# Fitting a two-helix minibinder to a Vibrio chemotaxis protein

A helical surface offers a binder no deep pocket to plug. At this site on a methyl-accepting chemotaxis protein from Vibrio, aliphatic side chains and small alanines form a long nonpolar strip, interrupted by hydroxyl groups and bordered by charges. The problem is to cover the strip closely without leaving polar groups buried and unpaired.

Target sequence: MVKRFASHASEASTSANSASEEAANGEAQVQSTIVAVRELTAEVRNASLVVQQLDQNTQNAGSILDAISAIAEQTNLLALNAAIEAARAGEQGRGFAVVADEVRTLASRTQSSSQEIQSVLHELQEQTKTAANIISESAFGAEECVKKSLVAEQS

Starting binder, 67 residues: SDSIKKRIKKIKEKSKEVDKFNDFIKSGKKPDPKDIKKAKKALYEIAKELTEIDKELKIEIDKIISI

Predicted structure:
Amino acid sequence: MVKRFASHASEASTSANSASEEAANGEAQVQSTIVAVRELTAEVRNASLVVQQLDQNTQNAGSILDAISAIAEQTNLLALNAAIEAARAGEQGRGFAVVADEVRTLASRTQSSSQEIQSVLHELQEQTKTAANIISESAFGAEECVKKSLVAEQS
Amino acid sequence: SDSIKKRIKKIKEKSKEVDKFNDFIKSGKKPDPKDIKKAKKALYEIAKELTEIDKELKIEIDKIISI
């Protein structure tokens, strides 16, 4: 009877030690997970900075395209007026008229090209906004993962 | 870009020269050959700057499409 009791006590002690080691390993894995998620969060924040810079560059490009469109429209009208006045100058205005027609053609082409780029830029702006939202949601998800890991550790 | 901003500024400057010449003709005054040559040169410079803007825009379009 005494030897059976001593054997059961020894087995219980061994089982308690094994449970303690498994708990310590589980806590270490939670800590490693927290570190990894925090490193991933830092990478997500770096991506956010890149997206913010892209958004600013996209807005700046839009302002430049607006200016190009405006000058192209104004140049088209200027060239039309120049062609009219070249006709009034008669033979002396023939060379002037040829260049005026060329300027008008170029201004029209510039306006069409500017409009084409503005359409692509608008799509890029929407994609940038979508990327910013995804990044923001990823950062929030990483924060929640850390909070849940900390709560589990405290249990 | 800074290059495109410089080109727009030059177009605006030369456009003022052409606009003054157009107003001079519209008023019924007779231009001498020197005035016609100067206005023609201003138009040529505008054409040159528009051509360069168009080239730069095509490069940017090609970059965006290829990505």

All structures and binding effects described here are computed, and none is measured. Each step edits the parent, meaning the best design up to that point.

## The middle of the strip

Step 1 is L50K, and predicted affinity is far lower. The parent's L50, on binder helix 2, lies against target L106, A107 and T110. With lysine there, no reliable bound structure emerges. The likely cause is the cost of burying a charge on a largely nonpolar patch.

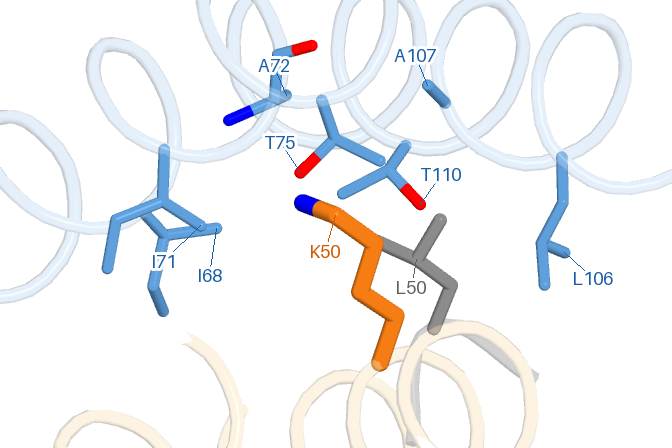
L50K near target L106, A107 and T110, with the old side chain in gray, the new one in orange and target residues in blue. These views use one predicted model apiece and draw its polar contacts as dashes; the text follows the consensus of the predictions, so the two can differ.

Step 2, I8Y/L50I, is predicted to be severely damaging. Binder I8, on helix 1, normally touches target A67, I68 and I71, but this variant has no trustworthy placement on the target. Tyrosine may be too bulky, or isoleucine, which branches close to the backbone, may fit poorly where leucine sat. The pair does not reveal which edit is responsible.

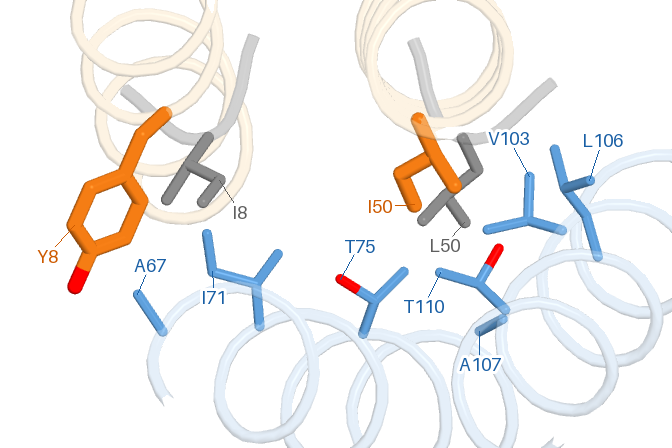
I8Y/L50I with target A67, I71, L106, A107 and T110.

Step 3 makes D54N, and predicted binding is improved. Binder D54 touches target R109 and hydrogen-bonds to S113, whereas N54 rests against target T110 and hydrogen-bonds to it. Asparagine is about the size of aspartate but is neutral and can donate hydrogen bonds as well as accept them, which plausibly suits a partly buried position. D54N is carried forward.

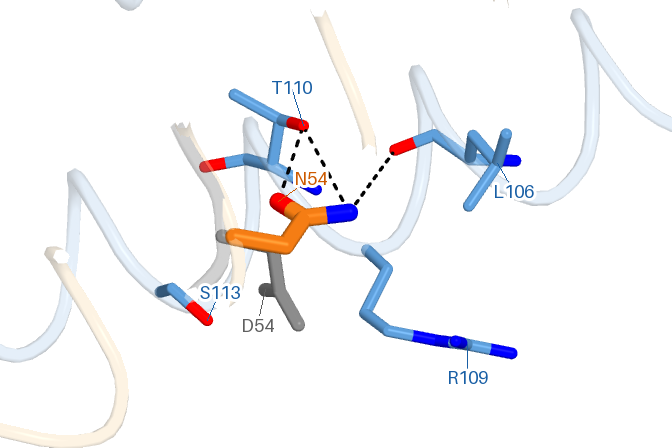
D54N among target L106, R109, T110 and S113.

## The margins and ends

Step 4, K12E/K26A/E60Y, is expected to enhance affinity. On binder helix 1, E12 only grazes target I71, which K12 lay against, and position 26 stays at the fringe of target E85 and R88. On helix 2, Y60 reaches target I117, while E60 had no stable partner. Binder N22 also gains contact with target N81, and binder K40 with target F96. An aromatic ring covering isoleucine is a reasonable explanation, but no edit is tested alone. All three enter the parent.

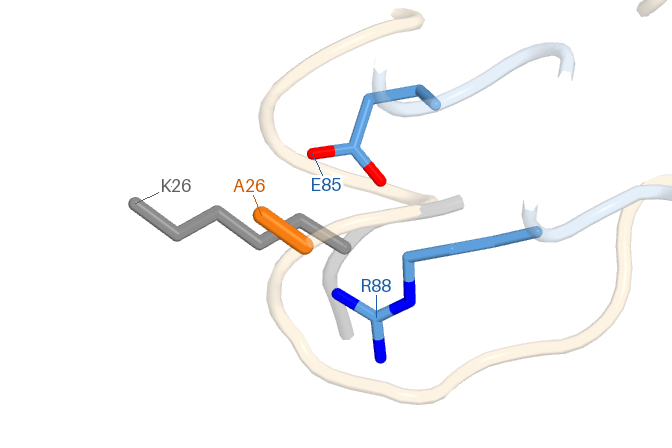
K26A beside target E85 and R88.

In step 5, I64L leaves predicted binding essentially unchanged. Binder I64 sits against target V120, while leucine only brushes V120 and I117, and binder N22 loses target N81. This terminal contact seems able to loosen at little cost. The parent stays.

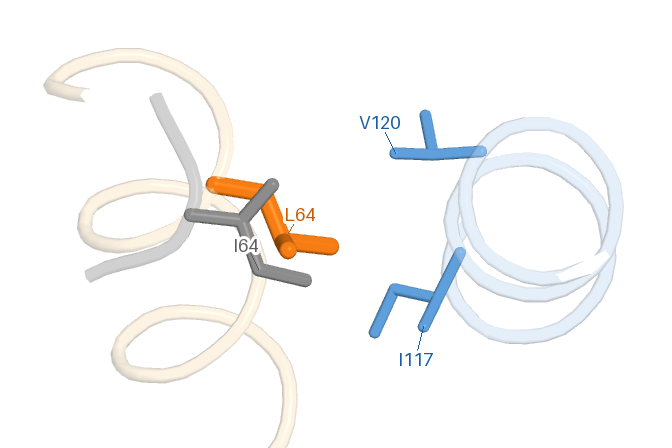
I64L beside target I117 and V120.

## Along binder helix 2

With N54Y in step 6, predicted affinity is lower. The parent's N54 hydrogen-bonds to target T110 and to the backbone of L106 and T110. Tyrosine gives up these bonds and leans against target R109 and S113. Binder L57 and I61 both lose target S113, and binder N22 loses target N81. Taken together, aspartate, asparagine and tyrosine suggest that this position favors a compact, neutral hydrogen-bonding group. N54 remains.

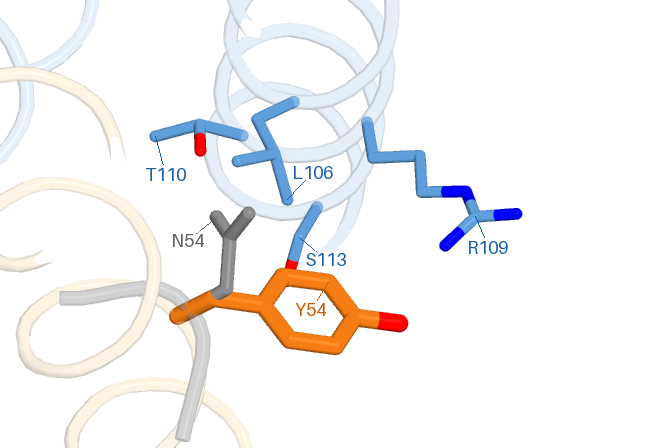
N54Y among target L106, R109, T110 and S113.

Step 7, F21Y/K40H/T51E, is expected to reduce affinity. Binder Y21 keeps the contact with target F96, and H40 keeps target F96 and V99 but loses G95. Binder E51 presses more closely on target L106 than threonine did, yet brings its negative charge near target E102. Binder N22 and I61 also lose target N81 and S113, respectively. Charge repulsion is a plausible culprit, though the other edits may contribute. None is kept.

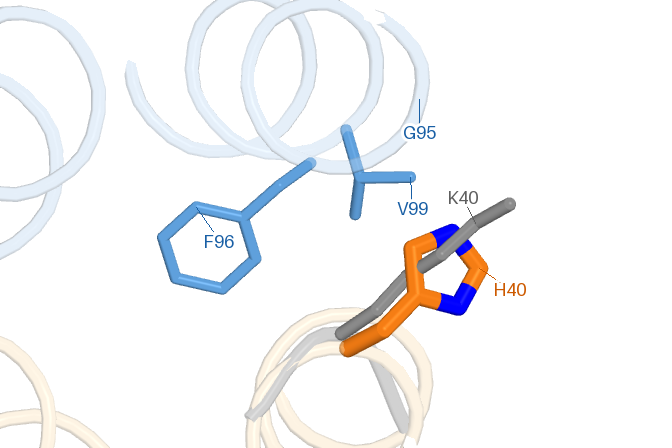
K40H near target G95, F96 and V99.

Step 8 introduces I36W/K58D, which is predicted to be advantageous. Binder I36 touches only target Q92, whereas tryptophan spreads across A89, Q92, G93 and F96. Alanine and glycine leave room for a broad ring to approach the helix. Meanwhile, binder D58 forms a salt bridge with target R109, where K58 had no lasting contact. Either edit or both could supply the gain, which comes despite binder N22 losing target N81 and E85, and binder K40 losing target F96. Both edits join the parent.

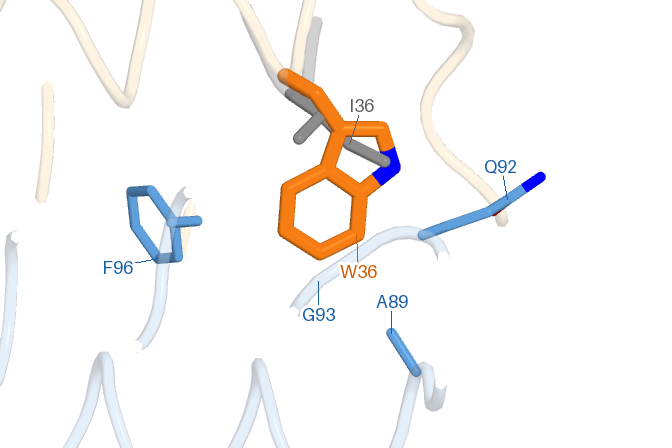
I36W with target A89, Q92, G93 and F96.

## Contacts on both binder helices

Step 9 combines S15N/I64L, with no appreciable change in predicted affinity. Binder S15 hardly reaches target T75 and L78. The longer asparagine hydrogen-bonds to target Q74 and T75 and touches L78, while binder L64 maintains the contact with target V120. New hydrogen bonds need not pay off, since polar groups must give up water to form them. The parent is retained.

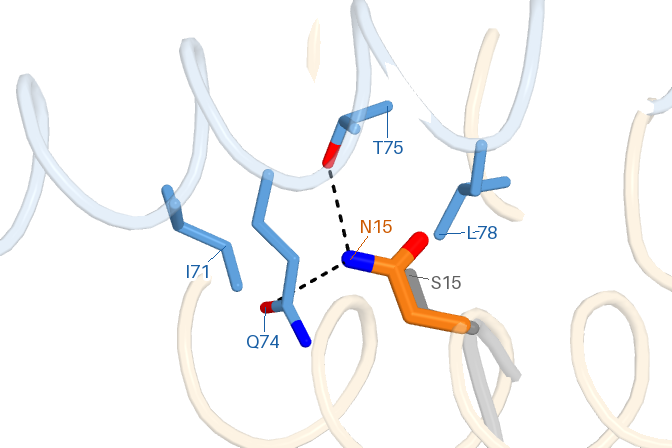
S15N near target Q74, T75 and L78.

F21W, in step 10, is predicted to be tolerated, without a gain. Either ring at binder position 21 meets target F96, and the larger one finds no additional partner, so its extra surface apparently goes unused. F21 stays.

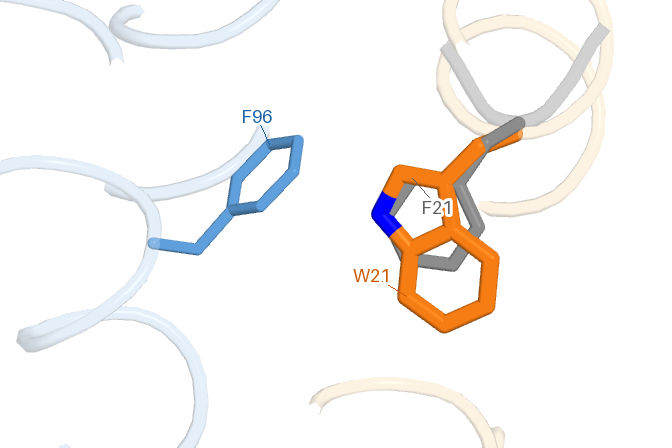
F21W beside target F96.

For step 11, I61Y, predicted binding is about the same. Binder I61 contacts target S113, E116 and I117, and tyrosine retains only I117. That nonpolar contact may be the one that matters most here. The edit is not adopted.

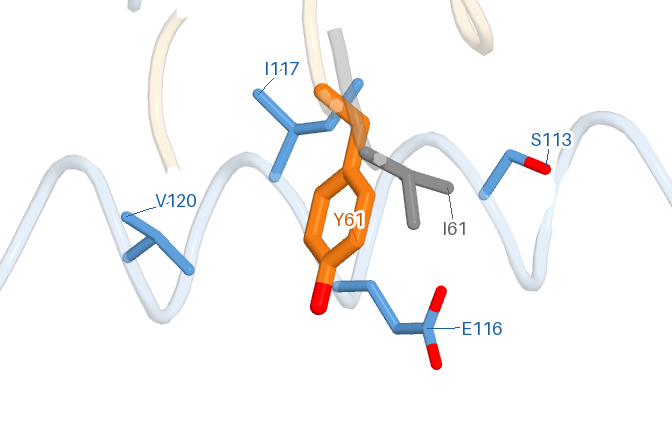
I61Y near target S113, E116, I117 and V120.

## The face of binder helix 1

Step 12 pairs S15N/D19K, and predicted affinity holds level. Binder N15 hydrogen-bonds to target T75 and fits more closely than serine against T75 and L78. Binder K19 touches target L78, as aspartate did. Reversing the charge may matter little because leucine offers no charged partner. The parent stands.

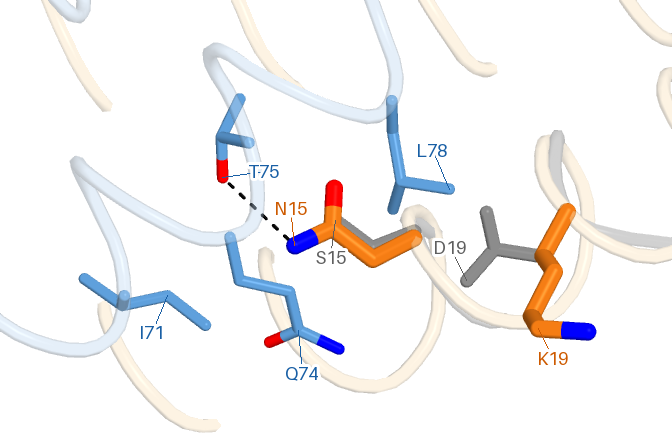
S15N/D19K with target Q74, T75 and L78.

Step 13, I4M/E12M/Y44K, is predicted to be neutral. Binder M4 preserves the contacts with target I64 and I68, and M12 touches target I71, as E12 does in the current parent. Binder K44 moves closer to target V99 than tyrosine was, while binder L57 loses target I68. Flexible side chains appear to offer roughly equivalent coverage, and none is carried forward.

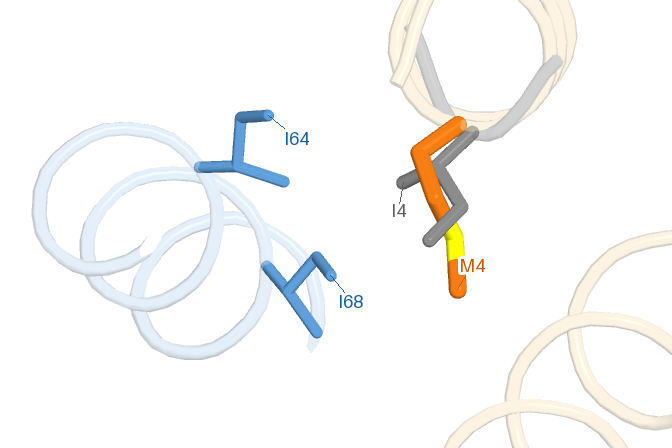
I4M beside target I64 and I68.

In step 14, I4M/S15N/F21W has little effect on predicted binding. Binder M4 and W21 keep their predecessors' partners, and N15 hydrogen-bonds to target Q74 and T75 while touching L78. Binder N22 regains target N81, but binder V18 loses target L78. Contacts seem to be redistributed without net benefit, so the parent is unchanged.

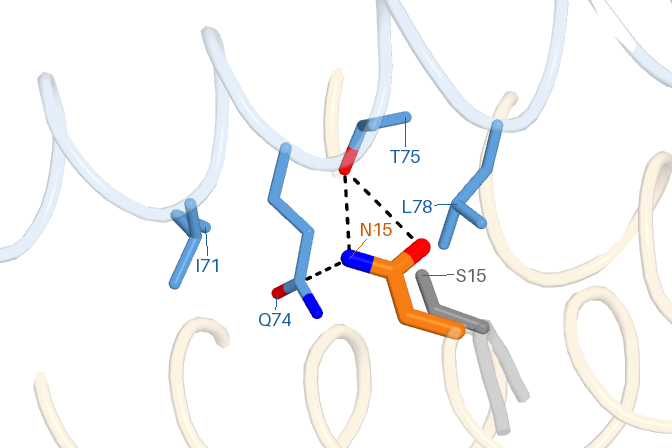
S15N with target I71, Q74, T75 and L78.

Step 15, I8A/S15N/F21W, is predicted to be tolerated. Binder A8 gives up isoleucine's contacts with target A67 and I68 and scarcely reaches I71, and binder L57 also loses I68. N15 again hydrogen-bonds to target T75, and W21 stays against target F96. Binder K5, N22 and W36 gain target I64, N81 and A86, respectively, which may compensate. A large side chain at position 8 thus seems dispensable in this combination, but the parent is kept.

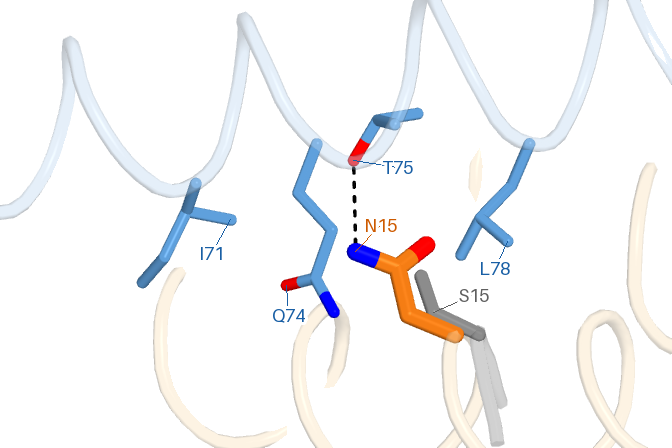
S15N alongside target I71, Q74, T75 and L78.

Step 16 tests S15N alone, and predicted affinity is effectively unchanged. Asparagine gains a hydrogen bond to target T75 and closer contact with L78. With the edit isolated, these additions show no net advantage, perhaps because they merely replace interactions with water. S15 remains.

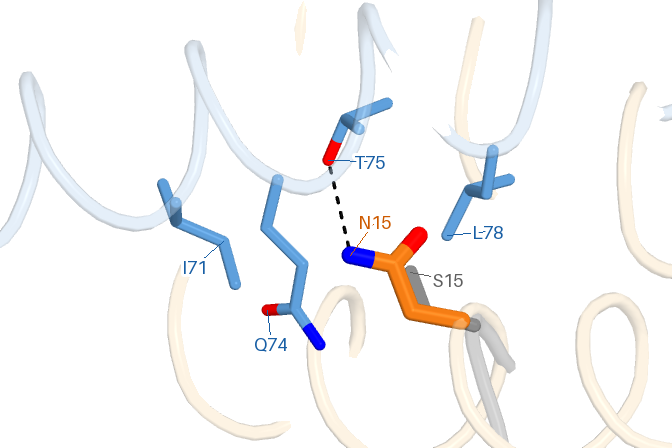
S15N near target T75 and L78.

Step 17 tests D19K alone, and predicted binding is on a par with the parent's. Binder D19 rests against target L78, which lysine only skims. Neither this contact nor the sign of the charge appears important, and D19 stays.

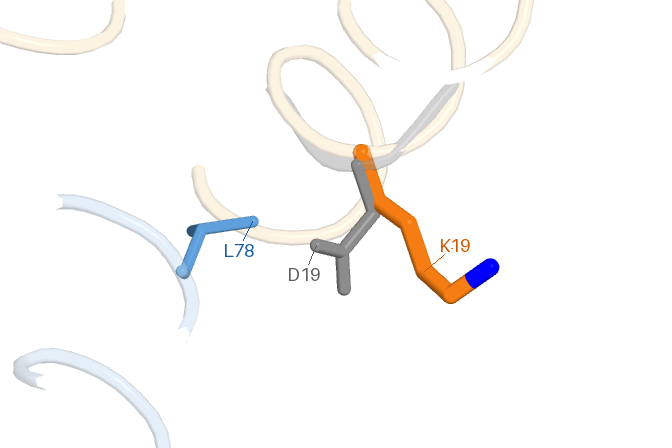
D19K beside target L78.

## What this target asks of a binder

The best design comes from step 8 and carries K12E/K26A/I36W/D54N/K58D/E60Y. Its predicted affinity is far higher than the starting binder's, and its interface is modelled with confidence. Binder Y60 is not among the steady contacts of this final model, which leaves its contribution uncertain.

Final sequence: SDSIKKRIKKIEEKSKEVDKFNDFIASGKKPDPKDWKKAKKALYEIAKELTEINKELDIYIDKIISI

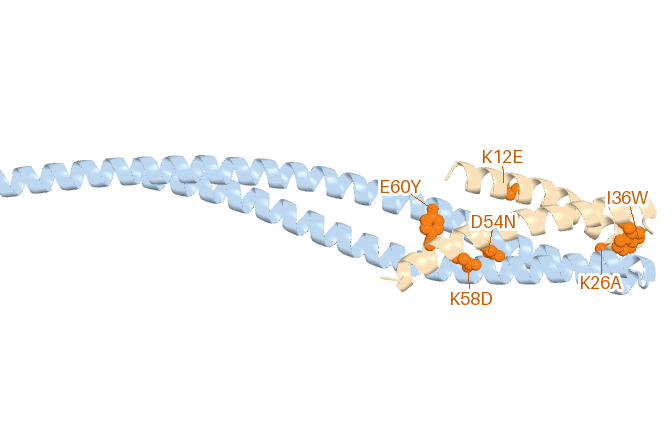
The final complex, with the target in pale blue, the binder in pale orange and side chains that differ from the start as orange spheres.

The predictions favor a nonpolar spine along binder helix 2, with leucine at position 50 against target L106, A107 and T110. Binder L43, I53 and L57 extend that spine, although they are never varied. On helix 1, aliphatic residues at positions 4, 8 and 11 cover the target's isoleucines, and an aromatic ring at 21 meets target F96.

Beside the spine, the predictions favor a small, neutral amide at binder position 54 to hydrogen-bond with target T110. They also favor, as a pair, tryptophan at 36 over target A89 through F96 and aspartate at 58 opposite target R109. Binder positions 4, 15, 19, 61 and 64 accept the substitutions tried without a predicted gain.

The clearest things to avoid are lysine at binder position 50 and a bulky ring at 54. The I8Y/L50I pair is also strongly disfavored, and an acidic residue at binder position 51, close to target E102, is suspect.